User: The target is the Colicin D immunity protein domain-containing protein from Mycobacteriales.

Target sequence: MMADGRADVSRMLAVYEPLLRAFVSGELSADNFEAAYLAKFKQDRSQVPGPEFEVLDGLFADVDDYVADAVLRERAGGLDAEQLRDRARAAYTRLYESRPGPGRV

Starting nanobody, numbered sequentially along the chain: QVQLQESGGGLVQAGDSLRLSCAASGRTSGVHAMGWFRQAPGKEREFVAGIHLFASITHYADFVKGRFTISRDNVKNTVYLQMNSLKPEDTAVYYCAAYKTFPGLRSGSGSGYWGQGTQVTVSS

Predicted structure:
């Protein structure tokens, strides 16, 4: 039986939706989101290649760039909590609020 | 801040196999994807294969599909390219690359780290 690629993508996206929604809504702090997202991404066995994974991977890189300590961030660079939430909101919109489908460019 | 050391290149005959290695050292915490590019004389550098270091995701250029396999050993911080059924057209300098993201690696653009390259020569 051949794998259904759209079903695999939907299963992967379902893994992340509650976490992203909680952070975008303000329910989670950036520190709690950082810990949860890094753990989930590294433990996730449902990942499949494609444009949706690339959004999750980009967010993984953004989370890795998050620096809570303002003094350290000023010296070494990185995202603050507001910037991270903006990145997560953009990802959430692309993955869950956009009209999914092959016709979009 | 990241150093990449390729090894495993050489001179082989058509149909032979080679295994390239790329060992990463230094400040690797921001590297999430590694892979291989190649460049033949007079041609542009082209993507060969890539692997995500934290996800079960790989990608191959169309021309190497089925012949090459990329893999990783996270304990050794090393990525491998197993090249089977080599053809004279595979002759090139092979470069290891490391990037913050998988799309960055696939494009080969922007801020990536690169090794010095290892020569692969396939005689007919």
């Amino acid at each position: 039986m051949m794998a259904d690629g759209r079903a695999d993508v939907s299963r992967m996206l379902a893994v992340y939706e509650p976490l992203l929604r909680a952070f975008v809504s303000g329910e989670l702090s950036a520190d709690n989101f950082e810990a949860a997202y890094l753990a989930k991404f590294k433990q996730d066995r449902s990942q499949v290649p494609g444009p949706e994974f690339e959004v999750l991977d980009g967010l993984f890189a953004d989370v890795d760039d998050y620096v809570a300590d303002a003094v350290l961030r000023e010296r070494a660079g990185g995202l603050d909590a507001e910037q991270l939430r903006d990145r997560a909101r953009a990802a959430y919109t692309r993955l869950y609020e956009s009209r999914p489908g092959p016709g979009r460019v | 801040q990241v150093q990449l050391q390729e090894s495993g290149g050489g001179l082989v005959q058509a149909g032979d196999s080679l295994r390239l290695s790329c060992a990463a050292s230094g400040r690797t915490s921001g590297v999430h994807a590694m892979g291989w590019f190649r460049q033949a004389p007079g041609k542009e550098r082209e993507f060969v294969a890539g692997i995500h270091l934290f996800a079960s995701i790989t990608h191959y250029a169309d021309f190497v599909k089925g012949r090459f396999t990329i893999s990783r050993d996270n304990v050794k911080n090393t990525v491998y390219l197993q090249m089977n059924s080599l053809k004279p057209e595979d002759t090139a300098v092979y470069y290891c690359a490391a990037y913050k993201t998988f799309p960055g690696l696939r494009s080969g653009s922007g801020s990536g780290y690169w090794g010095q390259g290892t020569q692969v020569t396939v005689s007919s």

Advisor: All structures and effects on binding here come from computational prediction, not laboratory tests.

User: Evaluate the effect of His32Ala+Lys100Pro on the nanobody's affinity for the target.

Advisor: Predicted affinity decreases sharply. In the starting nanobody, His32 of CDR1 lies against the target's Phe60, Ala61 and Asp64 and hydrogen-bonds to that aspartate. Lys100 of CDR3 touches target Ala61 and forms a salt bridge with Asp65. The mutant cannot be placed reliably on the target. Neither new side chain can pair with an aspartate, which may explain this, though the two losses can't be separated.

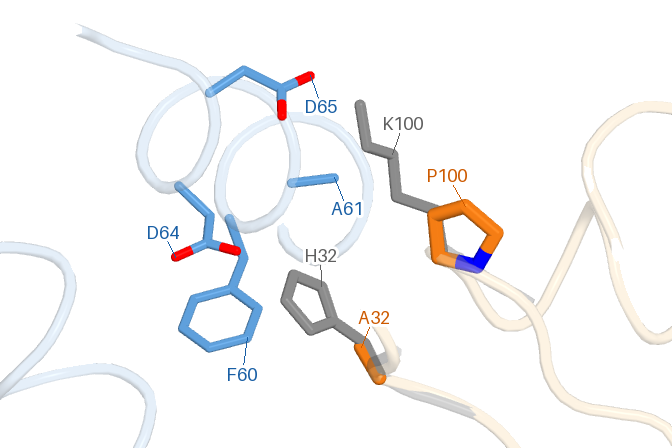
His32Ala+Lys100Pro laid onto the earlier design's pose, with old side chains gray, new ones orange and target Phe60, Ala61, Asp64 and Asp65 blue. Throughout, dashed lines are the polar contacts of just the one model drawn; the description keeps to bonds found in a majority of the models.

User: Predict the direction in which Phe54Leu+Ala55Gly shifts affinity.

Advisor: Downward; affinity likely drops a long way. In the nanobody's CDR2, Phe54 rests against target Lys42 and Phe60, and Ala55 against target Phe41 and Phe53. No dependable binding arrangement emerges for the mutant. Both mutations take nonpolar surface away from an aromatic patch, and glycine may also loosen the loop.

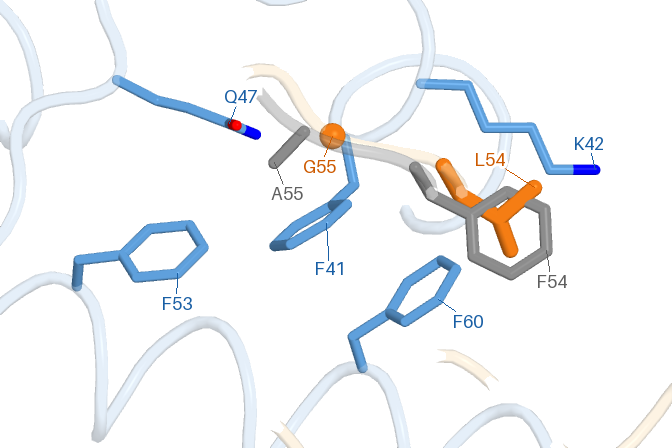
Phe54Leu+Ala55Gly with target Phe41, Lys42, Phe53 and Phe60.

User: Would you keep the Ser56Pro+Ile57Thr mutant or drop it?

Advisor: Drop it; predicted binding suffers badly. The nanobody's Ser56 only grazes target Gln47, but Ile57 nestles against Gln47, Val48, Pro49 and Phe53. The mutant's position on the target is uncertain. Threonine brings a hydroxyl into a largely nonpolar spot, and proline restricts the backbone, so either could be responsible.

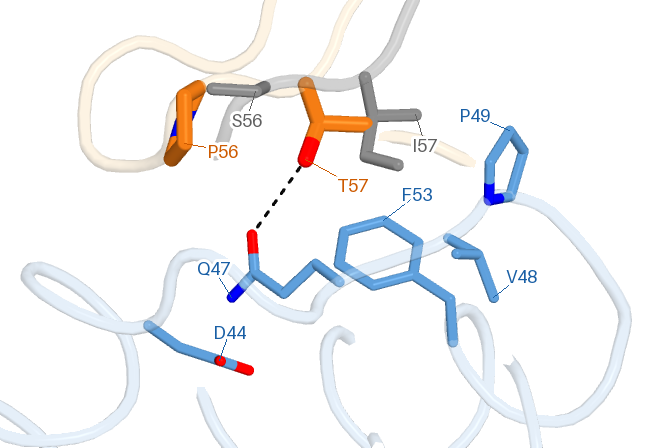
Ser56Pro+Ile57Thr with target Gln47, Val48, Pro49 and Phe53.

User: What effect does Ile57Pro have on affinity?

Advisor: Affinity is expected to decrease. The nanobody's new proline still meets target Gln47, Pro49 and Phe53, but loses isoleucine's contact with Val48. Its compact ring is nonpolar, yet probably fills the space less well and constrains CDR2. The starting nanobody remains the best design so far.

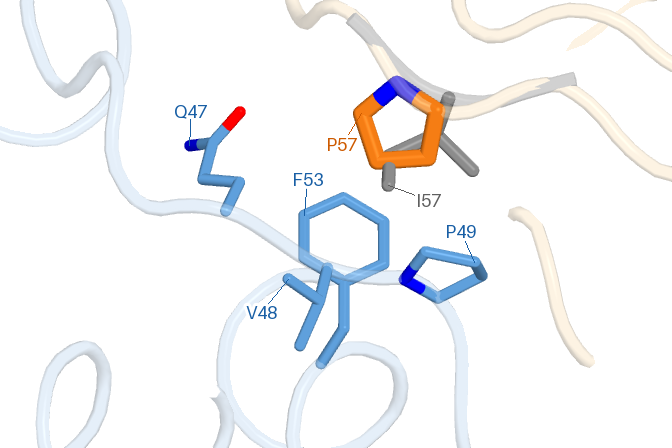
Ile57Pro with target Gln47, Val48, Pro49 and Phe53.

User: Which way does His52Asn+Pro103Lys move affinity?

Advisor: Steeply downward, by prediction. The nanobody's His52 sits among target Phe41, Phe53 and Phe60 while hydrogen-bonding to target Asp57, and its Pro103 leans on target Glu54. The mutant yields no trustworthy complex. Asparagine can hydrogen-bond but lacks a ring to lay against the phenylalanines, a plausible cost, although the lysine may contribute too.

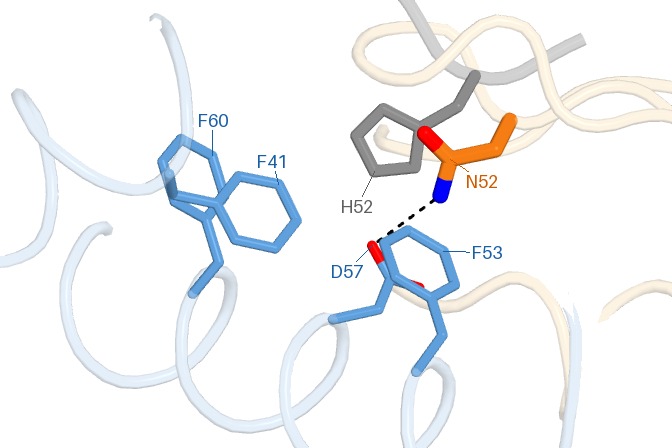
His52Asn with target Phe41, Phe53, Asp57 and Phe60.

User: Is Gly30Ile one to keep or drop?

Advisor: Either way; predicted binding doesn't shift appreciably. Gly30 in the nanobody's CDR1 just brushes target Asp64, and isoleucine makes no consistent contact. The position seems too peripheral for the added side chain to help, so glycine stays.

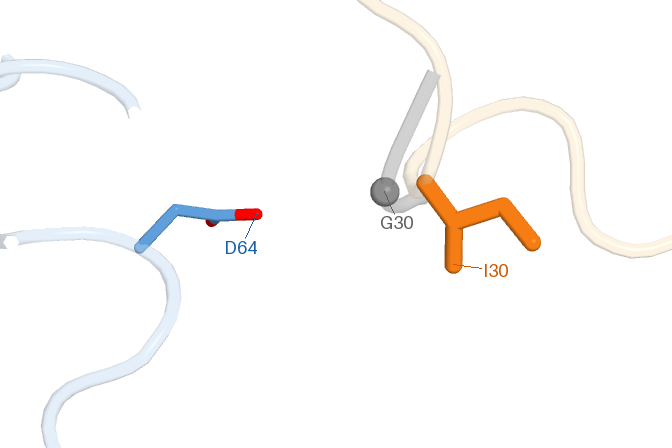
Gly30Ile with target Asp64.

User: Evaluate the effect of Phe54Leu alone.

Advisor: Predicted affinity decreases greatly. With the nanobody's ring gone from beside target Lys42 and Phe60, the complex can no longer be modelled with confidence. This mutation is therefore damaging even without Ala55Gly. Leucine is hydrophobic too, which suggests that the site needs the broad, flat face of an aromatic ring.

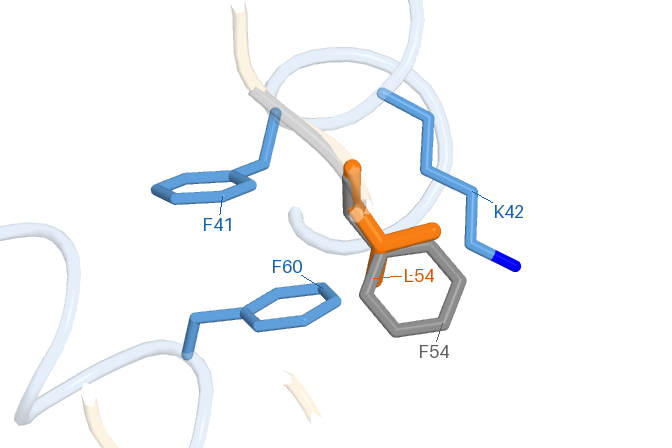
Phe54Leu with target Phe41, Lys42 and Phe60.

User: Predict the direction for Ile57Tyr+Thr101Asp.

Advisor: Downward; affinity likely falls far. The nanobody's Ile57 fits against target Gln47, Val48, Pro49 and Phe53, while its Thr101 lightly touches target Asp57 and Ala61. The mutant finds no convincing placement. Tyrosine may be too bulky, and the new aspartate may be repelled by the target's Asp57, but their shares are unknown.

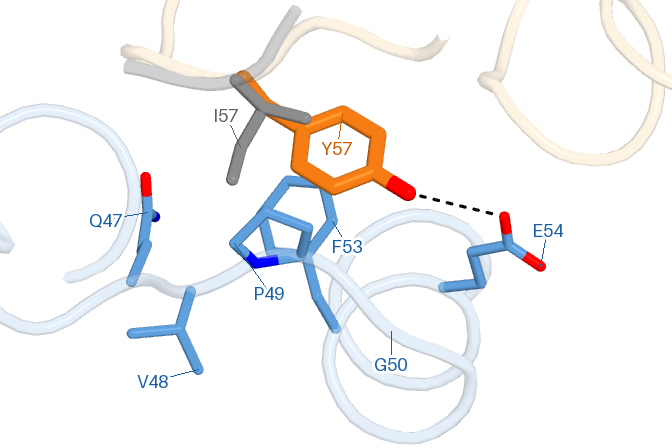
Ile57Tyr with target Gln47, Val48, Pro49 and Phe53.

User: Would you keep or drop His52Gln?

Advisor: Drop it; modelled binding suffers severely. Histidine here serves the nanobody both by contacting target Phe41, Phe53 and Phe60 and by hydrogen-bonding to target Asp57. With glutamine, no reliable complex forms in the prediction. Together with the earlier asparagine mutant, this suggests that an amide is a poor substitute for a ring that can do both jobs.

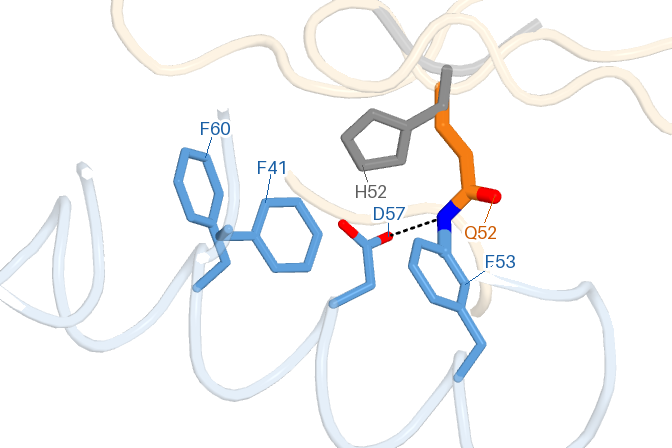
His52Gln with target Phe41, Phe53, Asp57 and Phe60.

User: How does Ile57Phe affect affinity?

Advisor: Computed affinity decreases. The nanobody's phenylalanine keeps contact with target Pro49 and Phe53 but gives up Gln47 and Val48. A larger hydrophobic group thus touches less of the site, suggesting that shape matters and a flat ring fits less well than a branched chain.

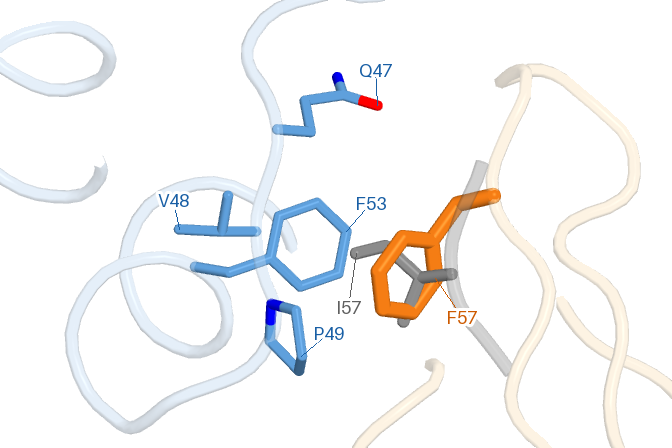
Ile57Phe with target Gln47, Val48, Pro49 and Phe53.

User: In which direction does Lys100Arg shift affinity?

Advisor: Upward; affinity likely rises. The nanobody's arginine preserves lysine's contact with target Ala61 and its salt bridge with Asp65. It adds a salt bridge with Asp62 and a hydrogen bond to the Ala61 backbone. The charge is the same, but the broad guanidinium group can engage several oxygens at once, which probably suits this acidic stretch of helix. This becomes the best design so far, and the next mutant builds on it.

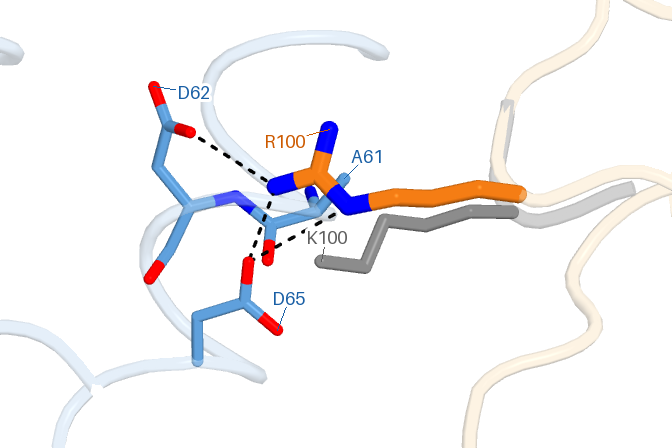
Lys100Arg with target Ala61, Asp62 and Asp65.

User: Would you keep Ile57Val+Arg106Leu or drop it?

Advisor: Either way; predicted binding stays about level. The nanobody's valine holds on to target Pro49 and Phe53 but lets go of Gln47 and Val48. In CDR3, leucine loses Arg106's salt bridge with target Glu54 and finds no regular partner. Both losses appear tolerable, unless the mutations offset each other. Neither is carried forward from this mutant.

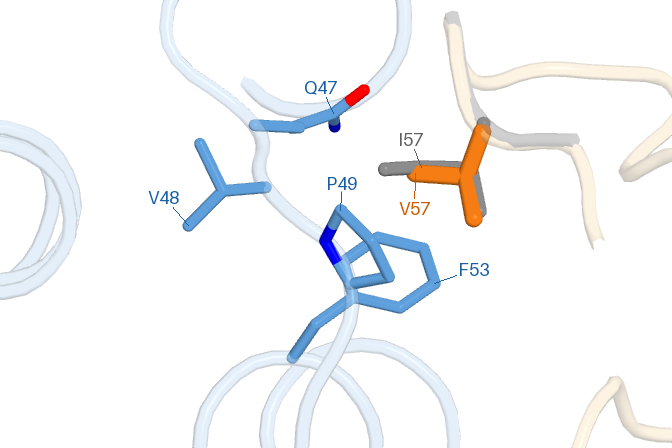
Ile57Val with target Gln47, Val48, Pro49 and Phe53.

User: Evaluate the effect of Arg100Trp.

Advisor: Predicted affinity decreases drastically. The nanobody's arginine ties together target Asp62, Asp65 and the Ala61 backbone, whereas the tryptophan mutant has no well-defined position on the target. A bulky, neutral ring cannot make those salt bridges, so this site appears to want positive charge rather than size.

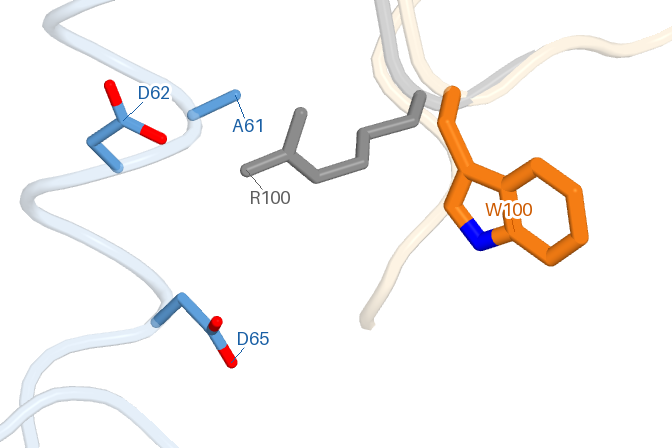
Arg100Trp with target Ala61, Asp62 and Asp65.

User: Predict which way Thr101Lys shifts affinity.

Advisor: Downward; affinity likely drops. The nanobody's threonine only skims target Asp57 and Ala61. Lysine presses more fully against Ala61 but gains no salt bridge, and the neighboring Arg100 loses its bridge to target Asp62. Even on an acidic surface, an extra positive side chain may disturb a better-placed one.

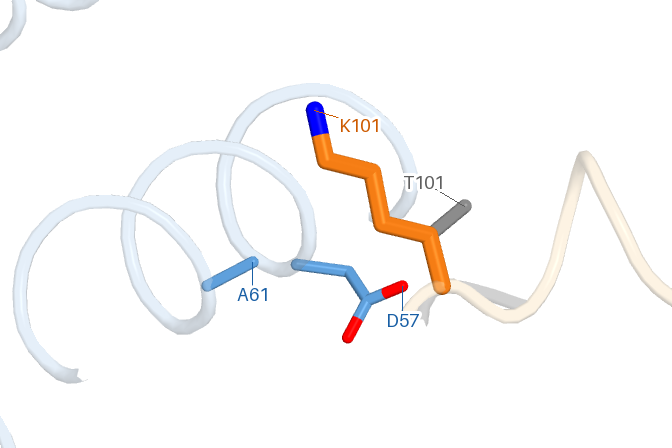
Thr101Lys with target Asp57 and Ala61.

User: Keep or drop His59Ile+Pro103Ser?

Advisor: Keep it; predicted binding improves greatly. The nanobody's His59, in CDR2, has no lasting contact with the target, while isoleucine just reaches target Pro49. Ser103 lies against target Glu54 as proline did. Elsewhere, the nanobody's Phe102 gains contact with target Phe53, and its Ser56 loses a backbone hydrogen bond to target Gln47.

Removing proline might let CDR3 settle closer to the aromatic patch, but these modest changes don't fully explain the gain, and neither mutation can be credited alone. Both join Lys100Arg in the best design so far.

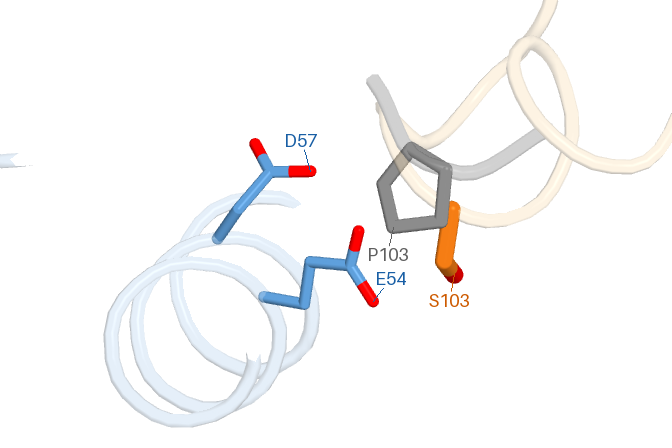
Pro103Ser with target Glu54 and Asp57.

User: What is the effect of Ile57Ser on affinity?

Advisor: A large decrease is predicted. Of isoleucine's partners on the target, Gln47, Val48, Pro49 and Phe53, serine retains only Phe53. The nanobody's Ala55 also loses contact with that phenylalanine. A small polar side chain probably leaves the site underfilled and weakens the seating of nearby CDR2 residues.

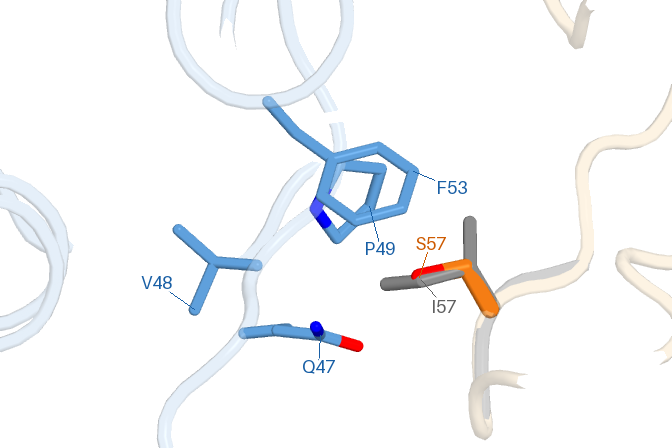
Ile57Ser with target Gln47, Val48, Pro49 and Phe53.

User: Which way does Arg106Gln push affinity?

Advisor: Neither direction; affinity is likely about unchanged. The nanobody's salt bridge with target Glu54 gives way to a glancing contact. As the earlier leucine mutant hinted, this bridge seems to contribute little, perhaps because water competes for it. Arg106 stays in the best design so far.

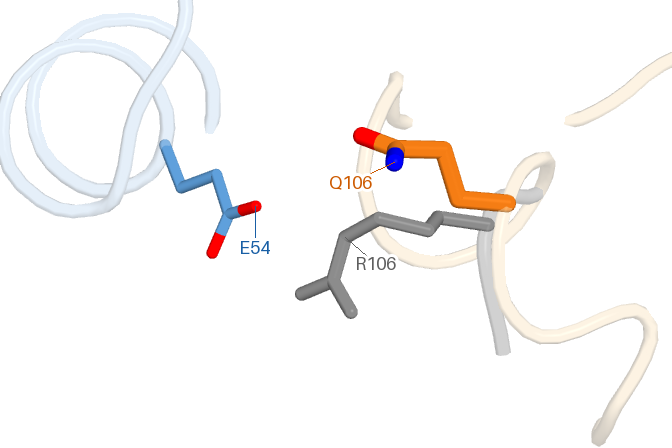
Arg106Gln with target Glu54.

User: Would you keep the Ile57Val+Phe102Ile mutant or drop it?

Advisor: Keep it; binding is expected to improve. The nanobody's Val57 contacts target Gln47, Pro49 and Phe53, losing only Val48. Its Ile102 preserves both the contact with target Phe53 and the backbone hydrogen bond to target Asp57, and its Ser56 regains the backbone hydrogen bond to target Gln47. The smaller branched side chains may let both loops fit more comfortably around Phe53, though the gain belongs to the pair. This is now the best design so far.

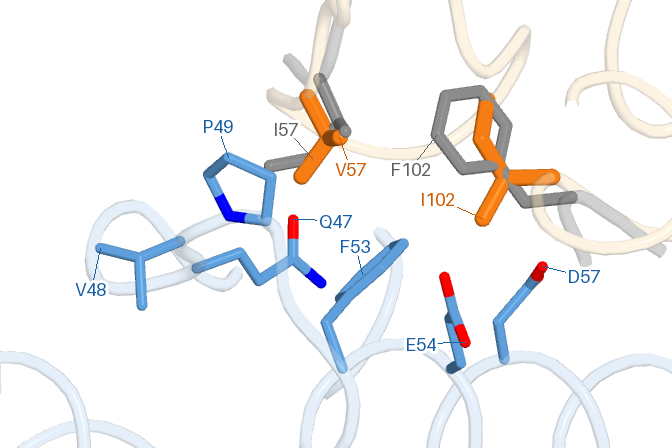
Ile57Val+Phe102Ile with target Gln47, Pro49, Phe53 and Asp57.

User: Evaluate the effect of Val57Asn+Thr101Ala.

Advisor: Predicted affinity decreases steeply. The nanobody's asparagine keeps target Phe53 but loses Gln47 and Pro49, and the backbone hydrogen bond from its Ser56 to Gln47 disappears. Ala101 still grazes target Asp57 and Ala61, losing only threonine's faint touch on Gly58. The resemblance to Ile57Ser points toward the polar residue at 57, although a cost from alanine can't be excluded.

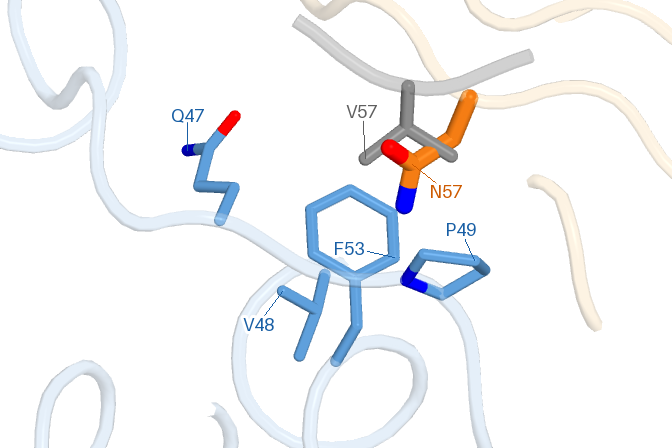
Val57Asn with target Gln47, Val48, Pro49 and Phe53.

User: Which design is best overall?

Advisor: The nanobody carrying Ile57Val+His59Ile+Lys100Arg+Phe102Ile+Pro103Ser. It is predicted to bind far better than the starting design, with a confidently modelled interface.

Final sequence: QVQLQESGGGLVQAGDSLRLSCAASGRTSGVHAMGWFRQAPGKEREFVAGIHLFASVTIYADFVKGRFTISRDNVKNTVYLQMNSLKPEDTAVYYCAAYRTISGLRSGSGSGYWGQGTQVTVSS

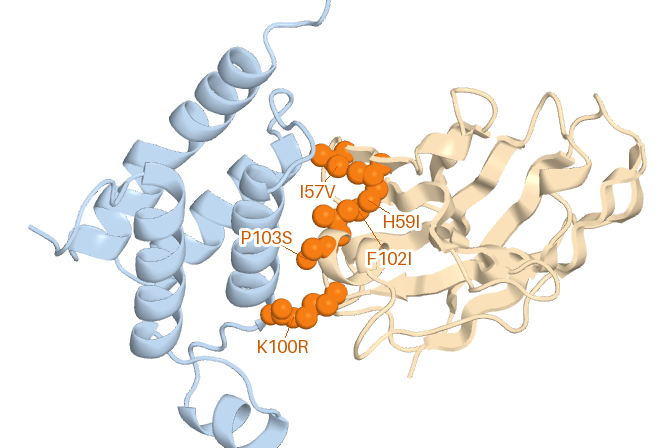
The final complex, with the target pale blue, the nanobody pale orange and side chains that differ from the start shown as orange spheres.

User: What does this target want from a binder?

Advisor: The predictions favor close-fitting rings and nonpolar groups over the target's Phe41, Phe53 and Phe60, with polar partners for the nearby aspartates. On the nanobody, that means His52, which also hydrogen-bonds to target Asp57, and aromatic Phe54. Position 57 does best with a branched aliphatic residue, valine or isoleucine, against target Gln47, Pro49 and Phe53. Position 100 favors arginine, spanning target Asp62 and Asp65.

The nanobody's His32, bonded to target Asp64, and its Ala55, against the aromatic patch, are worth retaining, though each is changed only in a pair. Ile59 with Ser103, and Ile102 with Val57, are likewise supported as pairs. Positions 30 and 106 tolerate the replacements tried.

The predictions disfavor glutamine at the nanobody's position 52, leucine at 54, and proline, aromatic or polar residues at 57. They also argue against trading away the positive charge at 100, or placing a lysine beside it at 101.